The target is the curli assembly protein CsgC from Rhodobacterales.

Target sequence: MKISRLLFALLAAWPFSVASDEVPRAWLDMSQNDGLVQIEVFSNLEKGVGGEYQLDVVKSGPSGKSVNRQSGTVPVSQGEAMGPLSVSRVSLEPEASLSVTLKVTDKNGSVFEDEKSLTGQ

Starting minibinder sequence: GEIINVTLKSGKTATFEKDGNTITAKADLGNIEIKSAYFDPKKNEYVLELTFITKQGGEVKDIFSAPPDPKKSLKDFLKEALEQVDPN

A model of the two together, with the target as the first chain:
């Protein structure tokens, strides 16, 4: 079905870049339910390659600001997506903002990033 | 000093004792280890540094900081930080 593939590609052109079938090397998965945000960290480094990650979580809102900096090891890849490398659960009051930045550095010095933000409901 | 008892949803526990800017911890948190806790008077922030071991066996370092807040106690800060990394 030609139209359904084209429509899917157009609807899904963000965020994976239609010009490439690659799974991202690093990404965040974030979901919010009942004032709780779950943050999951994923990687897909080249097979045989490991590294490290840093996750910065900044929350700002009516009850002030807080900062969390998390770091850890990215295990040597088996050639497939790996994760979650960590799971964080952040309470987020209504109208508060959350900004999350992921940086993965492989052993060869290549850097892969993702950034997401959302507002408490 | 002031004794602060934290029980996480998982049932894990930590006891903190605050004496001025010094916060000492005694904890039974399973795979989570508290490395330091204190109030930084220069930055006007509470700080909690911890490590934990993921289900995949990796070690993760976590540093939490926040200024004092009239609406959130030190206990609230400590509990929220530990809950953020506790898998269950």
């Amino acid at each position: 079905m030609k139209i359904s593939r084209l429509l899917f590609a157009l609807l899904a052109a963000w965020p994976f870049s239609v010009a490439s079938d690659e799974v991202p090397r690093a990404w965040l998965d974030m979901s919010q339910n009942d004032g709780l945000v779950q943050i999951e960290v994923f990687s897909n480094l080249e097979k045989g390659v490991g590294g490290e990650y840093q996750l910065d979580v900044v929350k700002s809102g009516p009850s002030g600001k807080s900062v969390n900096r998390q770091s850890g090891t990215v295990p040597v890849s088996q050639g497939e997506a790996m994760g979650p490398l960590s799971v964080s659960r952040v309470s987020l009051e209504p109208e508060a903002s959350l900004s999350v930045t992921l940086k993965v550095t492989d052993k060869n010095g290549s850097v892969f990033e993702d950034e997401k933000s959302l507002t408490g409901q | 000093g002031e004794i602060i008892n934290v029980t996480l949803k998982s049932g894990k526990t930590a006891t903190f004792e605050k004496d001025g800017n010094t916060i000492t911890a005694k904890a039974d948190l399973g795979n989570i280890e508290i490395k330091s806790a204190y109030f930084d008077p220069k930055k006007n922030e509470y700080v909690l540094e911890l490590t934990f071991i993921t289900k995949q066996g990796g070690e993760v370092k976590d540093i939490f900081s926040a200024p004092p807040d009239p609406k959130k106690s030190l206990k609230d800060f400590l509990k929220e930080a530990l809950e953020q990394v506790d898998p269950n």

All structures and changes in binding described here are predicted by computation rather than measured.

## Round 1: Positions 63 and 85

The Ile63→Trp/Val85→Trp mutant looks like a large step backward in predicted binding. In the starting binder, Ile63 on strand 6 pairs its backbone with target Arg69, while Val85 on the helix grazes target Gln70 and Val87. The mutant cannot be placed reliably on the target. Crowding by the bulky rings is plausible, but neither substitution can be singled out.

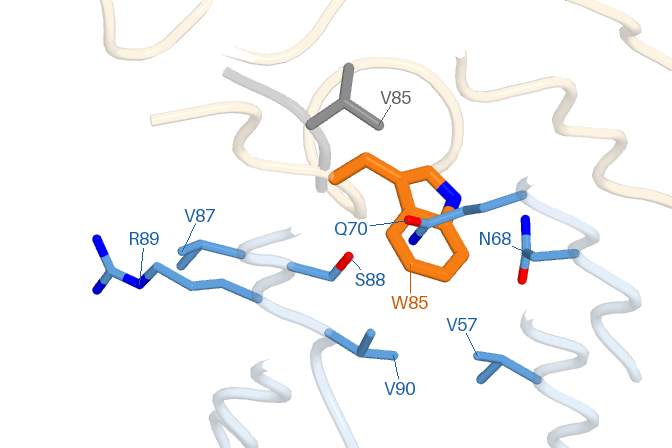
Val85→Trp near target Gln70, Val87 and Val90, with the old side chain gray, the new one orange and target residues blue. These views use one predicted model apiece and draw its polar contacts as dashes; only those that persist from model to model count as bonds in the text.

## Round 2: Position 84

With Gln84→Trp, the design is predicted to bind far more loosely than the start. From the binder's helix, Gln84 hydrogen-bonds to target Asn68, rests against Ser88, Arg89 and Val90, and pairs its backbone with Arg89. Tryptophan leaves no dependable binding arrangement, suggesting that this site cannot accommodate its ring.

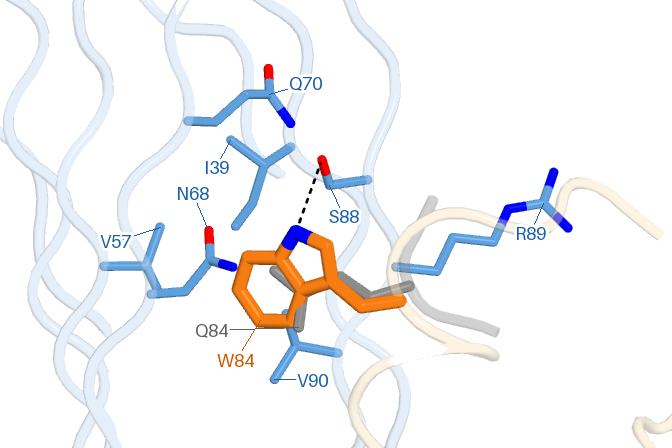
Gln84→Trp among target Asn68, Ser88, Arg89 and Val90.

## Round 3: Position 84

The predicted consequence of Gln84→Leu is weakened binding. Leucine keeps the backbone bond to target Arg89 and lies against Asn68, Ser88 and Val90, but its side chain cannot hydrogen-bond to Asn68. A polar amide seems to suit this partly polar site better, and the starting design stays.

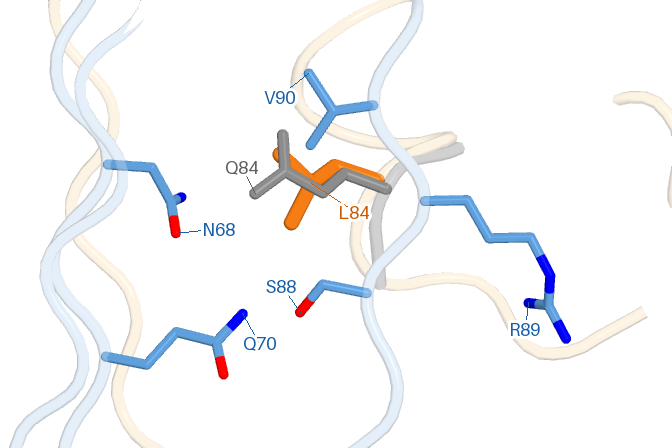
Gln84→Leu beside target Asn68, Ser88 and Val90.

## Round 4: Positions 17 and 69

The Glu17→Thr/Asp69→Asn mutant looks like an improvement in the predictions. Binder position 17 makes no lasting target contact in either form. In a binder loop, Asp69 merely rests against target Ser63, whereas Asn69 hydrogen-bonds to its backbone. An amide can donate a hydrogen bond where a carboxylate cannot, which may explain the gain, although the substitutions are not tested separately. Both are carried forward.

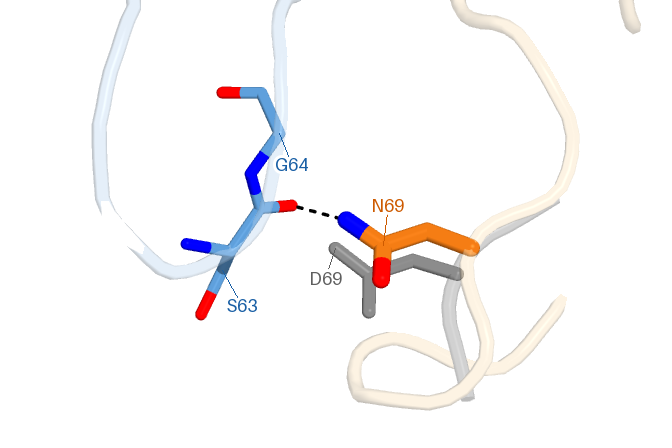
Asp69→Asn beside target Ser63 and Gly64.

## Round 5: Position 61

Lys61→Phe gives a far looser predicted binder than the best design so far. Binder Lys61 pairs with target Ser71 through the backbone, yet the variant finds no convincing position on the target. Phenylalanine has the same backbone groups, so the contacts do not explain the loss.

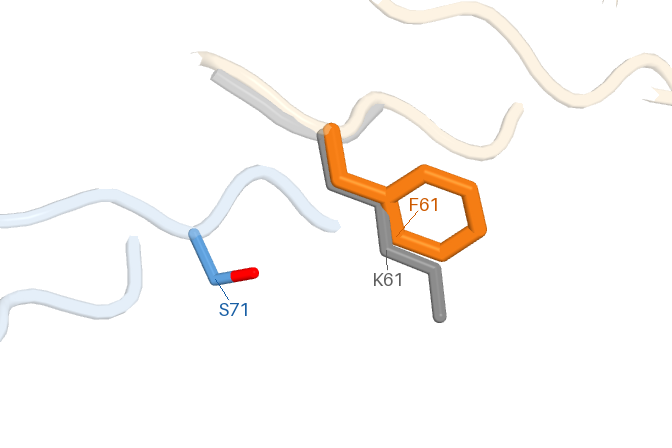
Lys61→Phe near target Ser71, with the variant laid onto the earlier design's pose.

## Round 6: Position 63

The computed consequence of Ile63→Gln is preserved binding. Either residue bonds through its backbone to target Asn68 and Arg69, so the main chain appears to do the work here. With no clear gain, the binder keeps Ile63.

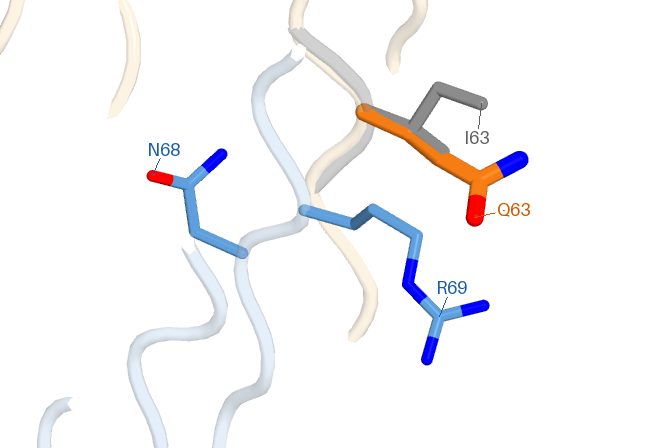
Ile63→Gln opposite target Asn68 and Arg69.

## Round 7: Positions 61 and 64

The Lys61→Ser/Phe64→Ile mutant looks like a step backward in modelled binding. The binder sits differently, with the backbone of residue 61 pairing with target Arg69 instead of Ser71. Where Phe64 lay against target Asn68, Ile64 only brushes Lys65 and Ser66. The strand pairing seems to have slipped, and either substitution could be responsible.

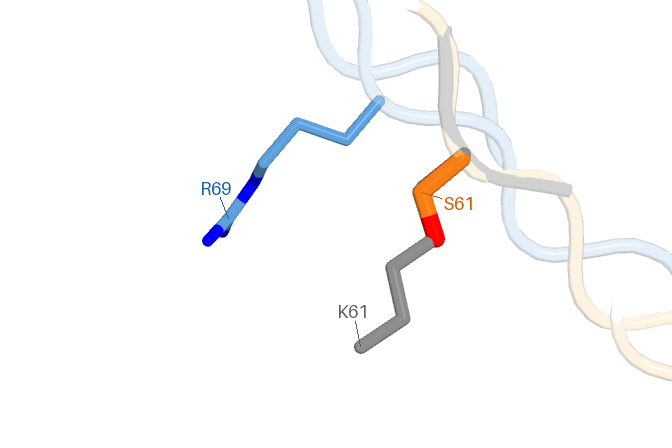
Lys61→Ser near target Arg69, with the old binder laid onto the new pose.

## Round 8: Positions 65 and 72

With Ser65→Ile/Lys72→Trp, binding is predicted to be much looser than in the best design so far. Binder residue 65 keeps its backbone pairing with target Val67. Trp72 removes a like-charge approach to target Lys59 and leans on target Ser66. Elsewhere, binder Glu80 gains a hydrogen bond to target Ser91, while binder Gln84 loses contact with target Ser88. These mixed changes do not account for so large a loss.

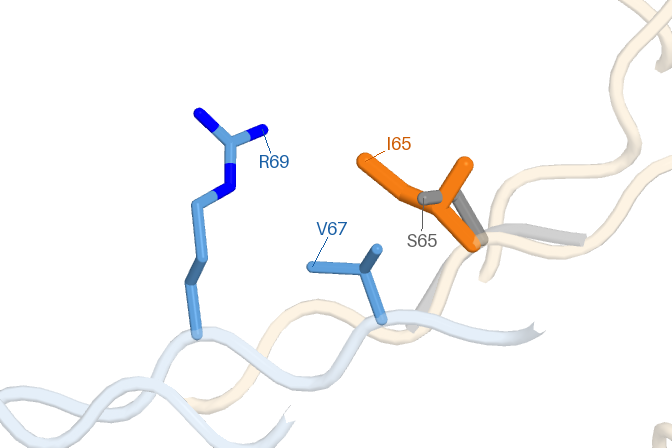
Ser65→Ile beside target Val67 and Arg69.

## Round 9: Position 58

The expected consequence of Gly58→Tyr is strengthened binding. Glycine at this end of binder strand 6 has no consistent target contact, whereas tyrosine settles against target Pro75 and Leu85. Covering these nonpolar side chains with a ring probably supplies the gain. Tyr58 is carried forward.

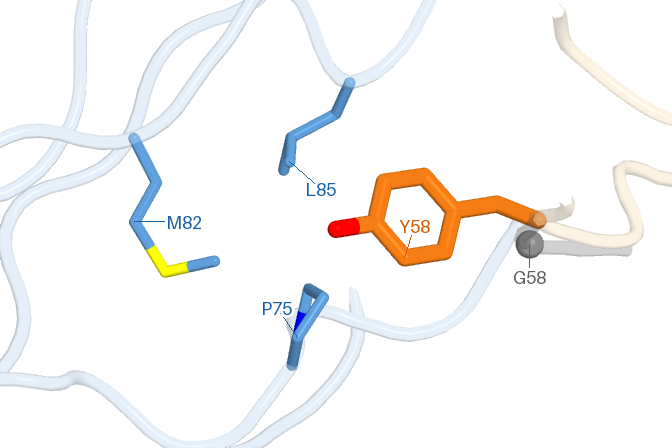
Gly58→Tyr near target Pro75, Met82 and Leu85.

## Round 10: Positions 58 and 65

The Tyr58→Leu/Ser65→Glu mutant looks like an even trade in predicted binding. Leu58 still covers target Pro75 and Leu85. Glu65 keeps the backbone pairing with target Val67 and adds a salt bridge to Arg69. The substitutions may each be neutral or may offset one another, and neither is kept.

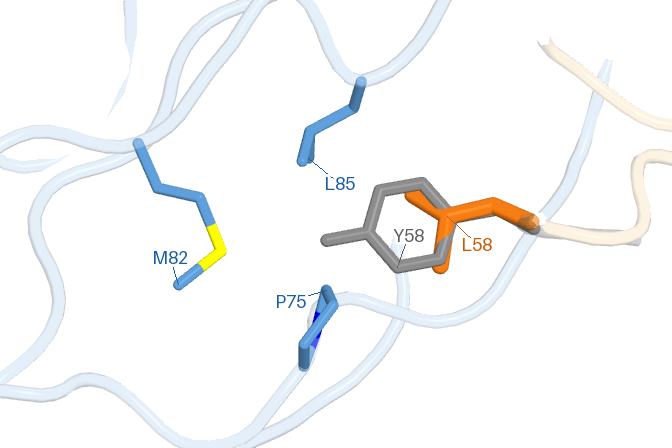
Tyr58→Leu near target Pro75, Met82 and Leu85.

## Round 11: Position 65

Ser65→Thr yields a binder predicted to be about as tight as the best design so far. Backbone pairing with target Val67 persists, and the added methyl group finds no new partner. The binder retains Ser65.

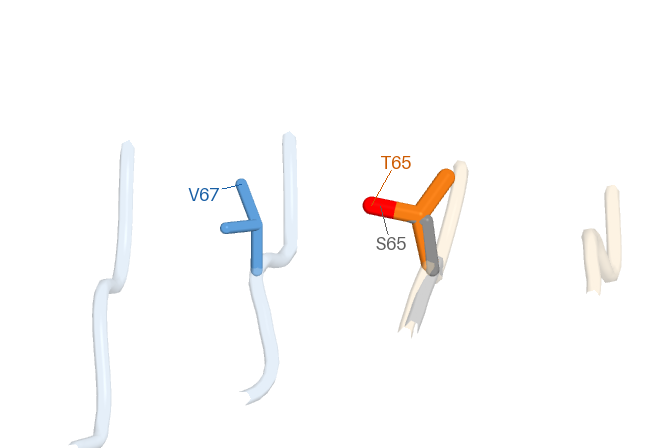
Ser65→Thr opposite target Val67.

## Round 12: Positions 62 and 64

The modelled consequence of Asp62→Trp/Phe64→Tyr is weakened binding. Binder Asp62 hydrogen-bonds to target Asn68 and Gln70; tryptophan lies against both but bonds only to Asn68. Tyr64 adds a hydrogen bond to target Ser66, and other binder residues gain contact with target Pro84 and Ser86. Losing the Gln70 bond may outweigh these additions, though Tyr64 could also carry a cost.

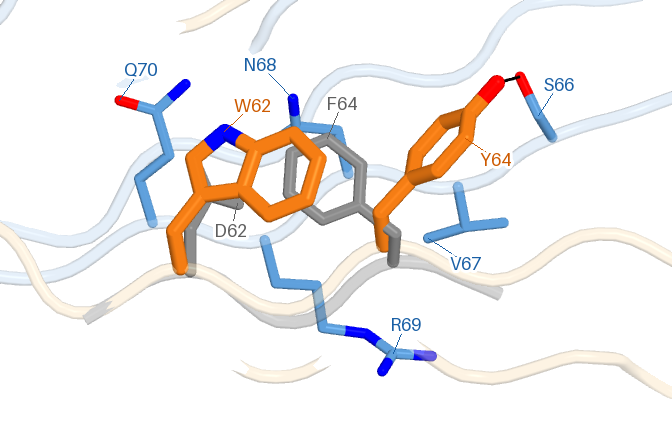
Asp62→Trp/Phe64→Tyr along target Ser66 to Gln70.

## Round 13: Positions 59 and 71

The Glu59→Lys/Lys71→Arg mutant looks neither better nor worse in the predictions. Binder residue 59 only skims target Gly72 with either charge. Arg71 turns a glancing contact with target Pro62 into a closer one, with a hydrogen bond to its backbone. The pair brings no net benefit and is set aside.

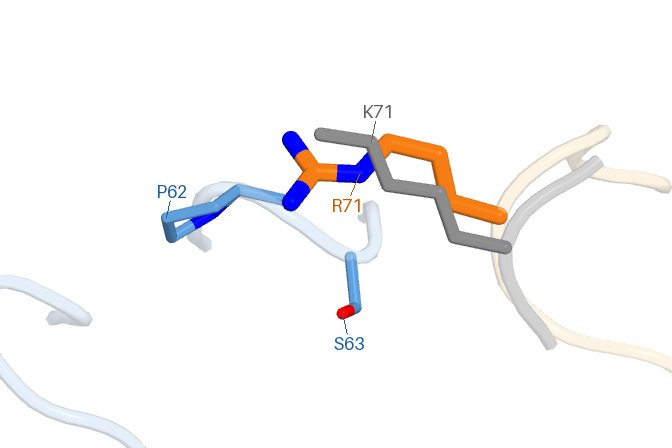
Lys71→Arg beside target Pro62 and Ser63.

## Round 14: Positions 58 and 64

Tyr58→Thr/Phe64→Tyr produces a looser predicted binder than the best design so far. Threonine gives up target Pro75 and Leu85 and scarcely reaches Thr73. Tyr64 stays against target Asn68, but binder Gln84 loses its hydrogen bond to that residue. Uncovering the nonpolar patch is a likely cause, though this pair does not isolate it.

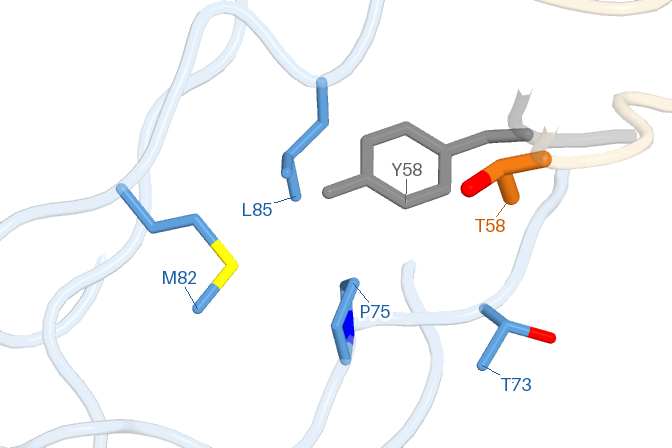
Tyr58→Thr near target Thr73, Pro75 and Leu85.

## Round 15: Positions 54 and 61

The predicted consequence of Thr54→Lys/Lys61→Arg is weaker binding. On binder strand 5, residue 54 remains at the fringe of the interface near target Leu85, and Arg61 preserves the backbone pairing with target Ser71. The contacts offer no clear explanation.

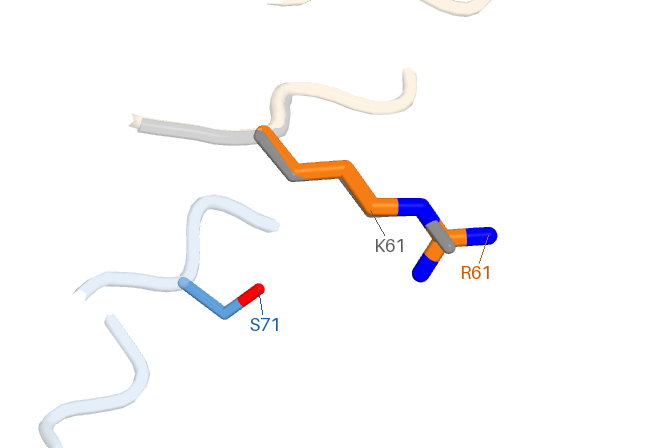
Lys61→Arg opposite target Ser71.

## Round 16: Position 77

The Phe77→Trp mutant looks essentially unchanged in computed binding. Phe77, on the binder's helix, makes no regular target contact, and even the larger ring only grazes target Ser66, probably too lightly to matter. Phe77 stays.

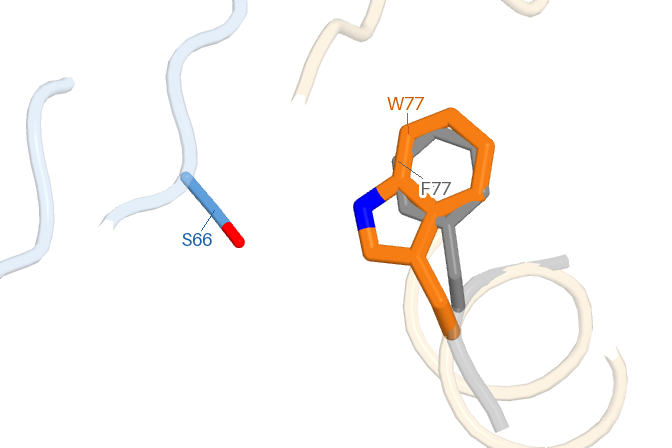
Phe77→Trp near target Ser66.

## Round 17: Position 52

With Phe52→Arg, the binder is predicted to be tighter than the best design so far. On binder strand 5, Phe52 hardly meets target Gln70, whereas arginine hydrogen-bonds to the backbone of target Val87. Binder Tyr58 and Asp62 gain close contact with target Pro84 and Asn68, respectively, although binder Gln84 loses its hydrogen bond to Asn68. A long hydrogen-bond donor appears to suit this stretch of target backbone. Arg52 is carried forward.

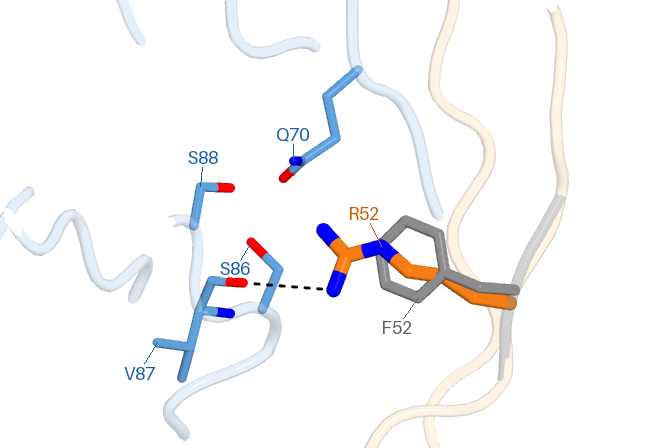
Phe52→Arg near target Gln70, Ser86, Val87 and Ser88.

## Round 18: Position 71

The expected consequence of Lys71→Val is preserved binding. In the best design so far, Lys71 hydrogen-bonds to the backbone of target Pro62; valine instead rests against target Ser63. This loop contact seems replaceable, and the binder keeps Lys71.

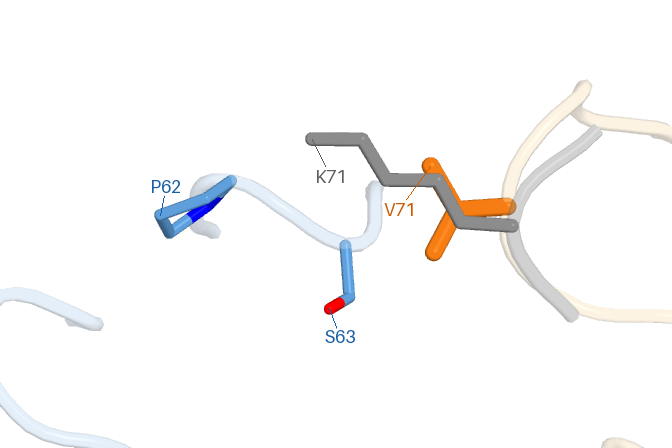
Lys71→Val beside target Pro62 and Ser63.

## Round 19: Position 59

The Glu59→Leu mutant looks like a draw in predicted binding. Both residues only skim target Ser71, Gly72 and Thr73, which may be why their chemistry matters little. Binder Tyr58 loses contact with target Pro84 without evident cost. Glu59 stays.

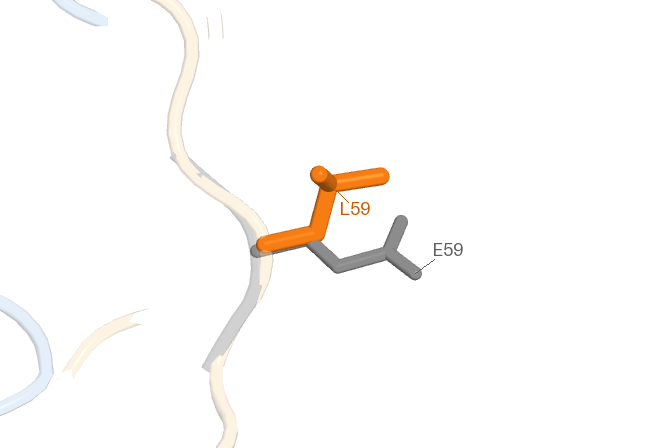
Glu59→Leu, with no target residue close enough to be drawn.

## The resulting design

The best design overall carries Glu17→Thr/Phe52→Arg/Gly58→Tyr/Asp69→Asn and is predicted to bind far better than the start.

Final sequence: GEIINVTLKSGKTATFTKDGNTITAKADLGNIEIKSAYFDPKKNEYVLELTRITKQGYEVKDIFSAPPNPKKSLKDFLKEALEQVDPN

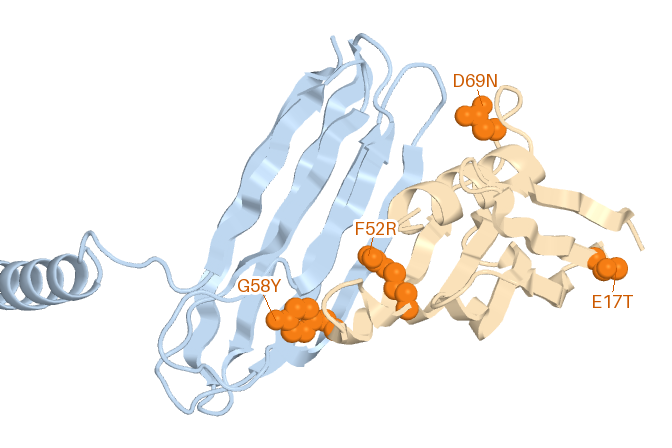
The final complex, with the target pale blue, the binder pale orange and side chains that differ from the start as orange spheres.

The predictions favor a binder that pairs a strand with the target's, joining the backbones of binder residues 61, 63 and 65 to target Ser71, Arg69 and Val67. They reward a sizeable hydrophobic side chain at binder position 58, such as tyrosine, over target Pro75 and Leu85, and an arginine at binder position 52 reaching the backbone of target Val87. Polar binder residues complete the interface: Asp62 facing target Asn68 and Gln70, Gln84 beside target Arg89 and Val90, and probably Asn69 at target Ser63.

On the binder, the predictions disfavor leucine or tryptophan at 84 and phenylalanine at 61. Every variant replacing Lys61 or Phe64 fares worse, though mostly in pairs that leave the cause uncertain. The same caution applies to tryptophan at 62, 63, 72 or 85. Binder positions 59, 71 and 77 tolerate the substitutions tried but offer no predicted gain.